Q: The target is the Hpt domain-containing protein from Arcobacter sp. FWKO B.

Target sequence: MIMNKKIDFNYLADELDFEIQDVKMLFNLFITNSLEMISKLKQYAKEKKYEQLYISAHALKGSASNLLFDEIYNKAKEIEIKAQNNEEVDYTQEIQAIENIILELKKNNKTE

Starting nanobody sequence: EVQLQASGGGLVQAGGSLRLSCAASGRLFSFYDVAWFRQAPGKEREFVTAISRNGGSTSYTDSVKGRFTISRDNAKNTVYLEMNSLKPEDTAVYYCATVLFGDRDLWGRPEYYQYWGQGTQVTVSS

Computed backbone of the complex, before any changes:
Amino acid sequence: MIMNKKIDFNYLADELDFEIQDVKMLFNLFITNSLEMISKLKQYAKEKKYEQLYISAHALKGSASNLLFDEIYNKAKEIEIKAQNNEEVDYTQEIQAIENIILELKKNNKTE
Amino acid sequence: EVQLQASGGGLVQAGGSLRLSCAASGRLFSFYDVAWFRQAPGKEREFVTAISRNGGSTSYTDSVKGRFTISRDNAKNTVYLEMNSLKPEDTAVYYCATVLFGDRDLWGRPEYYQYWGQGTQVTVSS
């Protein structure tokens, strides 16, 4: 659950039925992995490699879904669908929007 | 960050057996799907097999079905690949790779995986 990009880790651990320490570690891993995925999404979009864009968006969508980051999930799903259909649209703004959400999550949440 | 160490390769005669291990550090390994890929000289890296994070689902490329078995032991943070009835065409560097919260539909795609081990050489002589 995200409130002002600040995560209630106890609530999240209860919802996922995970140990709270694991959820905190998974969050940190998600931040690192998703920023690397953002770089790949930007590269594949620029190069018009829509199959790779689809695969990378699918991975980001799955990670977000499993940690209940709904806004990231929904935005990644939109990119995934368009890339799967080989749509020649400007993906830049949506990819940037996802990156901004990830960076706010990183900024506003401390974990060990 | 997940660090992966593939091991267990070596030289074996055709018809022989090997067991590869993919060991990971950290307590989060049980949240990852794991795949084995292989790359022969002059060829592209190809999918061999994968296993879901809870071990309940597996997939194999056709050329290894019935000969290779993937398994995992989450208590030991390790995935195993048992390779039987080995053939010279199985000669390759074998890599393990992981994806957090994976989806079996994309297991065969190298671009799906975030972390890769360095690989272990398997050489099958005739």

A: All structures and binding effects here are model predictions, and experiments might show something different.

Q: With each chain numbered sequentially, what does histidine in place of the binder's Phe101 do in the first trial?

A: It is predicted to impair binding severely. Phe101, in CDR3, rests against the target's Leu26, Asn66 and Leu67, whereas the histidine variant has no reliable docked position. A smaller, more polar ring probably suits those leucines poorly.

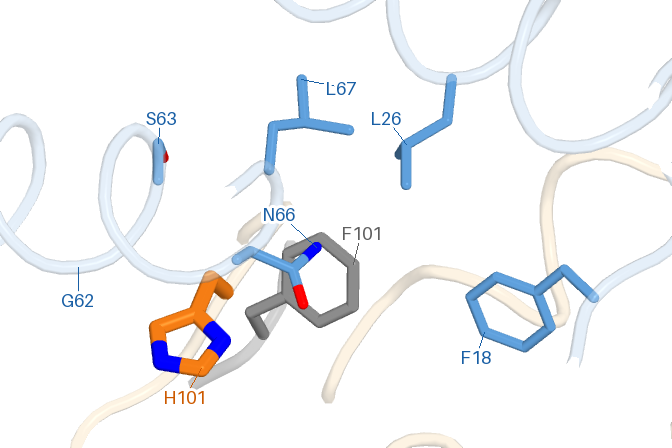
Histidine in place of Phe101 near target Leu26, Asn66 and Leu67, with the old side chain gray, the new one orange and target residues blue. Dashes in these pictures mark polar contacts in a single prediction; the text counts only contacts that most of the models share.

Q: What about tryptophan in place of Tyr32, together with serine in place of Arg53?

A: Predicted affinity decreases sharply. Tyr32 in CDR1 meets the target's Leu29, and Arg53 in CDR2 only grazes its Asn66. After both mutations the binder's placement is uncertain. The larger ring may crowd the interface, but either change could be responsible.

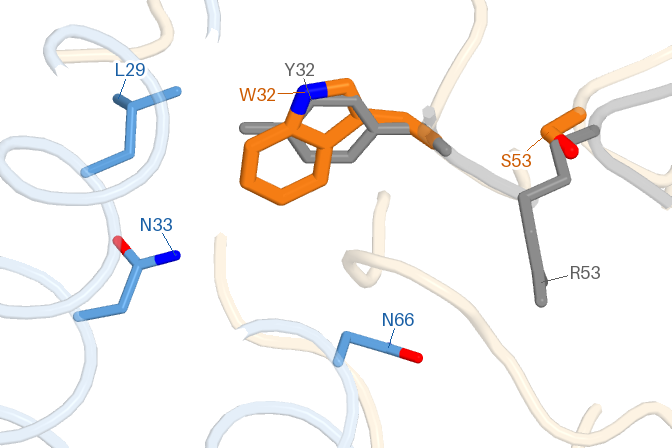
Tryptophan in place of Tyr32 and serine in place of Arg53, with target Leu29, Asn33 and Asn66.

Q: And aspartate in place of Tyr32, on its own?

A: This too is predicted to impair binding greatly, leaving no dependable model of the complex. A short, charged side chain is probably a poor substitute for the ring that covers the target's Leu29.

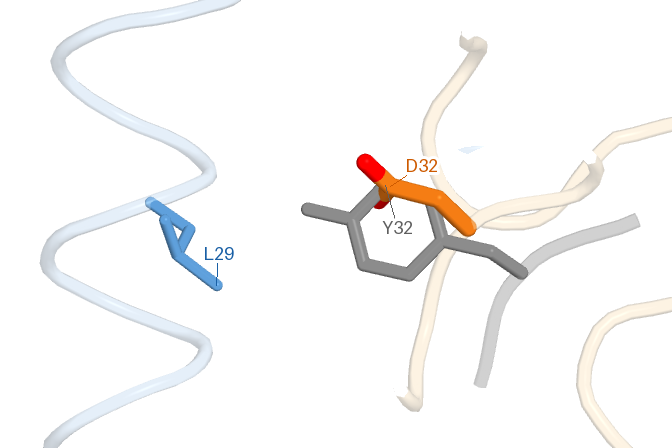
Aspartate in place of Tyr32, with target Leu29.

Q: The next trial has leucine in place of Phe31 and lysine in place of Leu100. How does it fare?

A: Predicted affinity decreases steeply. Phe31 in CDR1 lies against the target's Phe18, Asp22 and Leu26, while Leu100 in CDR3 brushes its Leu26, Leu29 and Ser63. The variant cannot be placed with confidence. Losing a ring or bringing charge near those leucines could each explain that.

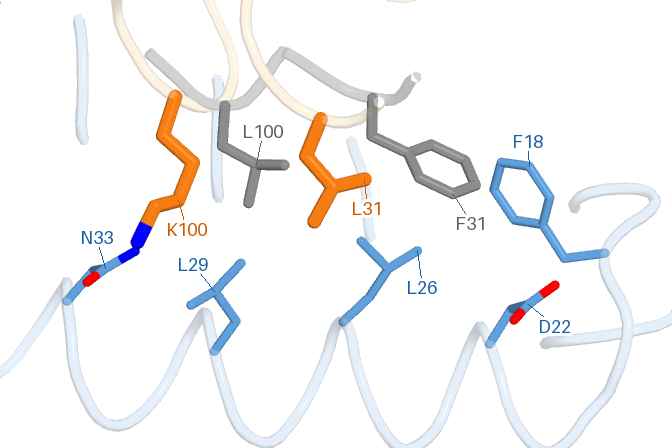
Leucine in place of Phe31 and lysine in place of Leu100, with target Phe18, Asp22, Leu26 and Leu29.

Q: What happens with serine in place of Phe101?

A: The mutation is predicted to impair binding heavily, and no clear binding arrangement emerges. Serine is small and polar, so it presumably cannot fill the space beside the target's Leu26, Asn66 and Leu67.

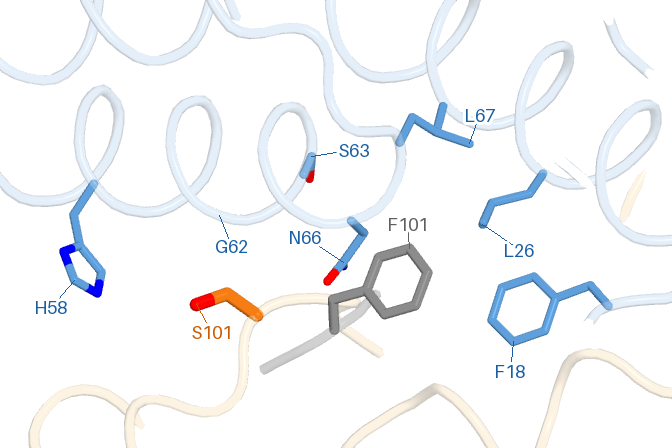
Serine in place of Phe101, with target Leu26, Asn66 and Leu67.

Q: How about phenylalanine in place of Tyr115?

A: Predicted affinity decreases. Tyr115, at the end of CDR3, sits against the target's Asn33 and hydrogen-bonds to it. Phenylalanine lacks the hydroxyl and makes only faint contact, suggesting that the polar link matters.

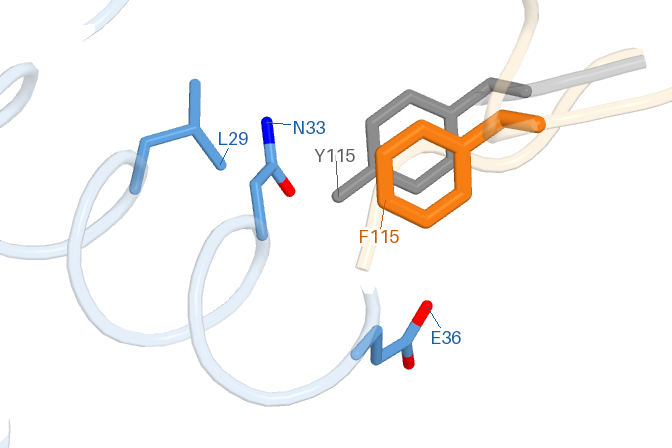
Phenylalanine in place of Tyr115, with target Leu29, Asn33 and Glu36.

Q: What does methionine in place of Val34 do?

A: It is predicted to impair binding. Neither side chain at this CDR1 position keeps in touch with the target, but the binder's Leu106 loses contact with the target's Ile55. The longer methionine may shift CDR3 indirectly.

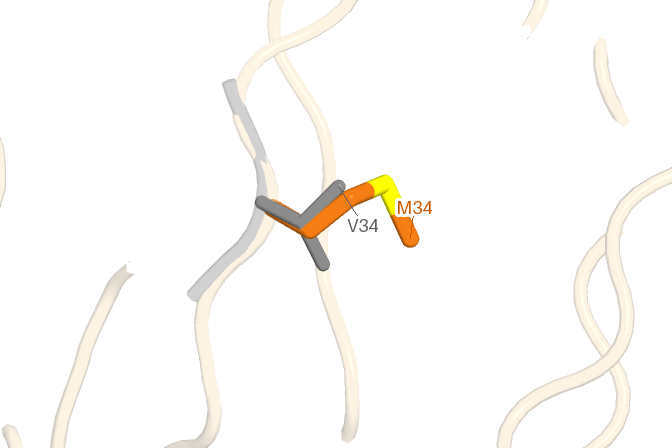
Methionine in place of Val34, with no target residue close enough to be drawn.

Q: And phenylalanine in place of Leu106?

A: Predicted affinity increases. Leu106 in CDR3 touches the target's Ile55 and His58, and phenylalanine keeps both while also reaching Tyr54. Its broad ring likely covers more of this partly aromatic helix face. The mutation joins the baseline.

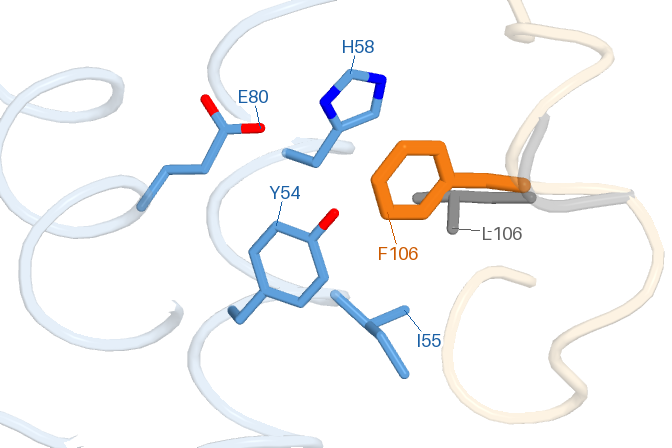
Phenylalanine in place of Leu106, with target Tyr54, Ile55 and His58.

Q: On that baseline, what about phenylalanine in place of Trp107?

A: A large decrease in affinity is predicted. Neither residue makes lasting contact with the target, so the contacts do not explain it. Tryptophan may support the shape of CDR3.

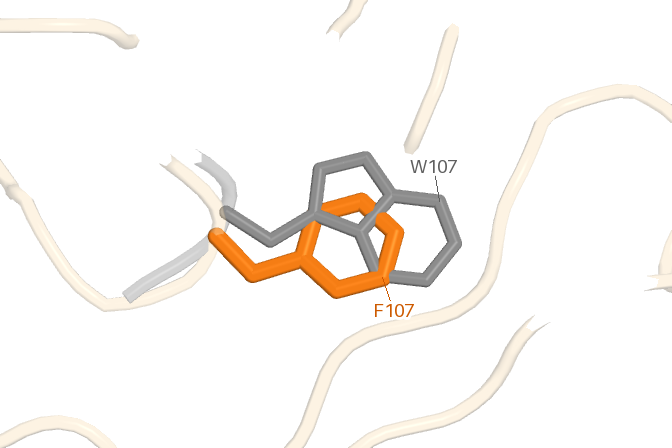
Phenylalanine in place of Trp107, with no target residue near enough to be shown.

Q: What follows from proline in place of Leu28 plus glutamine in place of Phe31?

A: Together they are predicted to impair binding drastically. In the baseline, Leu28 in CDR1 contacts the target's Asp22, Met25, Leu26 and Leu29, and Phe31 meets its Phe18 and Leu26. The variant finds no convincing fit. Proline may distort the loop and glutamine may suit this greasy patch poorly, but their effects cannot be separated.

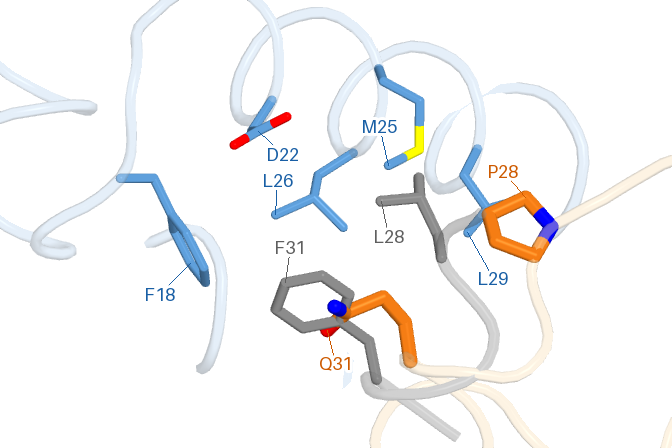
Proline in place of Leu28 and glutamine in place of Phe31, with target Phe18, Met25, Leu26 and Leu29.

Q: How does histidine in place of Tyr115 compare?

A: Predicted affinity is essentially unchanged, and the baseline keeps tyrosine. Histidine fits less snugly against the target's Asn33 but retains a hydrogen bond to it. Set beside the phenylalanine trial, this suggests that the bond is the important feature.

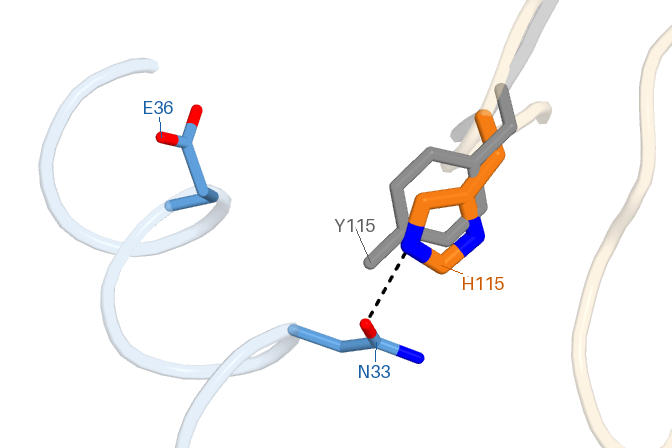
Histidine in place of Tyr115, with target Asn33 and Glu36.

Q: What about alanine in place of Arg27, along with tyrosine in place of Arg109?

A: The pair is predicted to improve binding, and both enter the baseline. In CDR1, Arg27 touches the target's Met25, whereas alanine touches its Leu29. In CDR3, tyrosine gives up the salt bridge from Arg109 to the target's Glu51 but stays against Ile55, a plausible partner for a ring.

Elsewhere, the binder's Glu111 gains a backbone hydrogen bond with the target's Ser56, and its Leu28 loses the target's Leu26. Neither mutation can be credited alone, but the salt bridge appears dispensable.

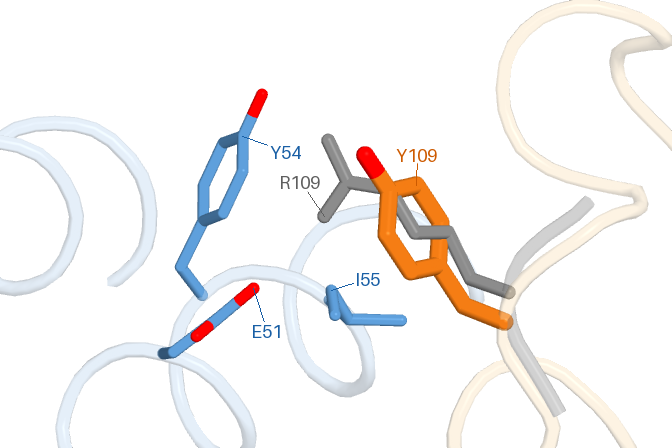
Tyrosine in place of Arg109, with target Glu51, Tyr54 and Ile55.

Q: What does arginine in place of Leu100 do?

A: Predicted affinity decreases greatly. Leu100 now nestles against the target's Phe30 and Ser63, and with arginine the docking becomes unreliable. A long, charged side chain is probably hard to bury here, which would also fit the earlier trial containing lysine.

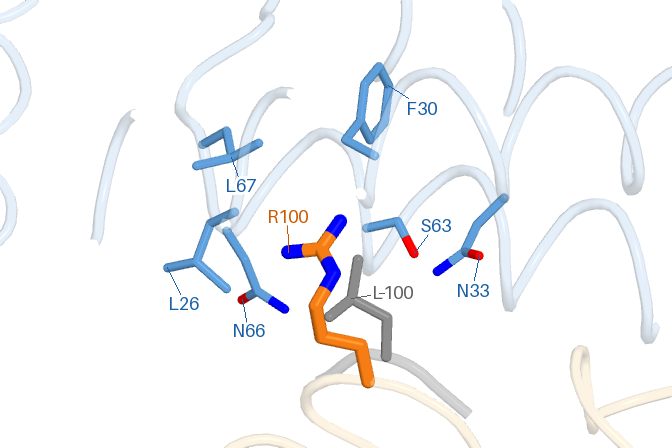
Arginine in place of Leu100, with target Leu26, Phe30 and Ser63.

Q: And isoleucine in place of Phe31?

A: It is predicted to impair binding severely. Both residues contact the target's Leu26, though the binder's Ala27 loses its contact with the target's Leu29. That hardly explains so large an effect. The flat ring may help position CDR1, consistent with the paired trials containing leucine or glutamine here.

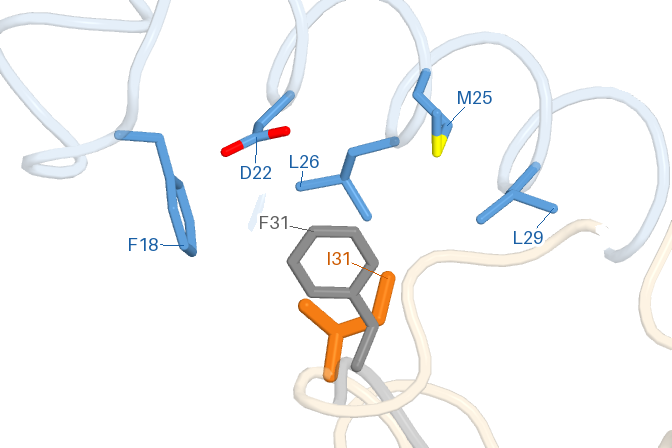
Isoleucine in place of Phe31, with target Phe18, Leu26 and Leu29.

Q: How does glutamine in place of Leu28 fare?

A: Predicted affinity stays about level, so leucine remains. In this baseline Leu28 leans on the target's Met25, and glutamine does the same. The position seems to tolerate a polar side chain of similar size.

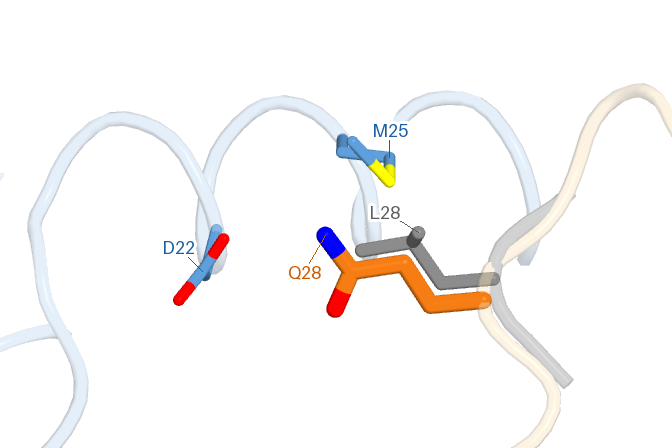
Glutamine in place of Leu28, with target Asp22 and Met25.

Q: What about leucine in place of Phe101, combined with glutamate in place of Phe106?

A: Predicted affinity decreases dramatically, and the binder has no well-defined position. The trial removes one ring from the target's Leu26, Asn66 and Leu67, and swaps the ring at its Tyr54, Ile55 and His58 for a charge. Either could account for the result.

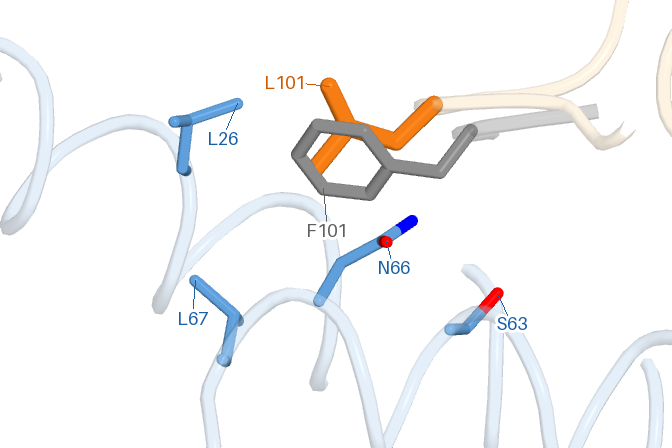
Leucine in place of Phe101, with target Leu26, Ser63, Asn66 and Leu67.

Q: And tryptophan in place of Phe101?

A: This is predicted to impair binding, though less than histidine or serine. Tryptophan keeps the target's Leu26, Asn66 and Leu67 and adds Ser63, which the binder's Leu100 loses. The binder's Leu28 gains the target's Leu26 and Leu29, while its Ala27 lets go of Leu29. The bigger ring may displace its neighbors, so phenylalanine seems the closest fit among those tried.

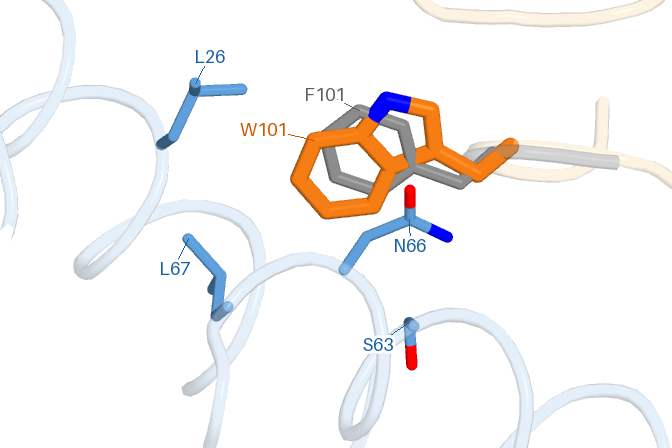
Tryptophan in place of Phe101, with target Leu26, Ser63, Asn66 and Leu67.

Q: What does phenylalanine in place of Tyr32 do?

A: Predicted affinity increases, and the mutation joins the baseline. Tyr32 touches the target's Leu29 and, by this stage, hydrogen-bonds to its Asn33. Phenylalanine keeps only the Leu29 contact.

Meanwhile, the binder's Leu28 gains the target's Leu26 and Leu29, and its Phe101 reaches the target's Phe18. The links from binder Ala27 to target Leu29 and from binder Glu111 to target Ser56 disappear. Dropping the hydroxyl may let the hydrophobic residues settle together better.

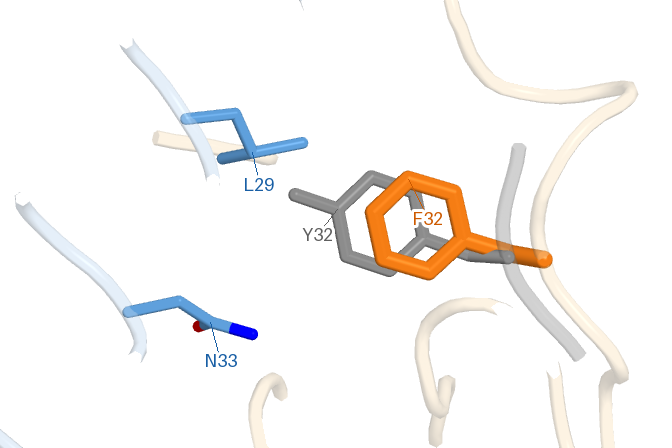
Phenylalanine in place of Tyr32, with target Leu29 and Asn33.

Q: Which design is best overall?

A: This latest baseline, with alanine in place of Arg27, phenylalanine in place of both Tyr32 and Leu106, and tyrosine in place of Arg109. Its predicted affinity is far higher than that of the starting nanobody, and its interface is modelled with confidence.

Final sequence: EVQLQASGGGLVQAGGSLRLSCAASGALFSFFDVAWFRQAPGKEREFVTAISRNGGSTSYTDSVKGRFTISRDNAKNTVYLEMNSLKPEDTAVYYCATVLFGDRDFWGYPEYYQYWGQGTQVTVSS

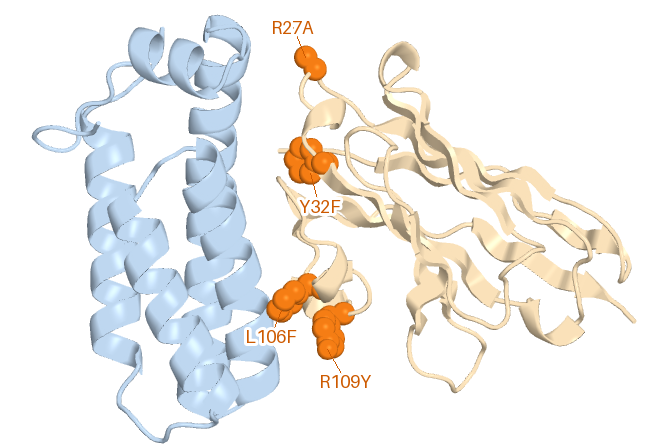
The whole final complex, with the target pale blue, the binder pale orange and side chains that differ from the start as orange spheres.

Q: What does this target want from a binder?

A: The predictions favor hydrophobic cover over two regions. Around the target's Phe18, Leu26, Leu29 and Leu67, they favor phenylalanine at binder positions 31, 32 and 101, with leucine at 100. Position 28 is more forgiving.

On the target's helix bearing Tyr54, Ile55 and His58, they favor phenylalanine at binder position 106. The binder's Tyr109 and Tyr112 lie alongside, and its Asp103 hydrogen-bonds to His58, though none of these is tested alone. Binder position 115 does best with a hydrogen-bond partner for the target's Asn33, either tyrosine or histidine.

The predictions disfavor charge at binder positions 32 and 100, a non-aromatic residue at 31, and a smaller, more polar or bulkier one at 101. They also favor keeping the binder's Val34 and Trp107, even though neither steadily touches the target.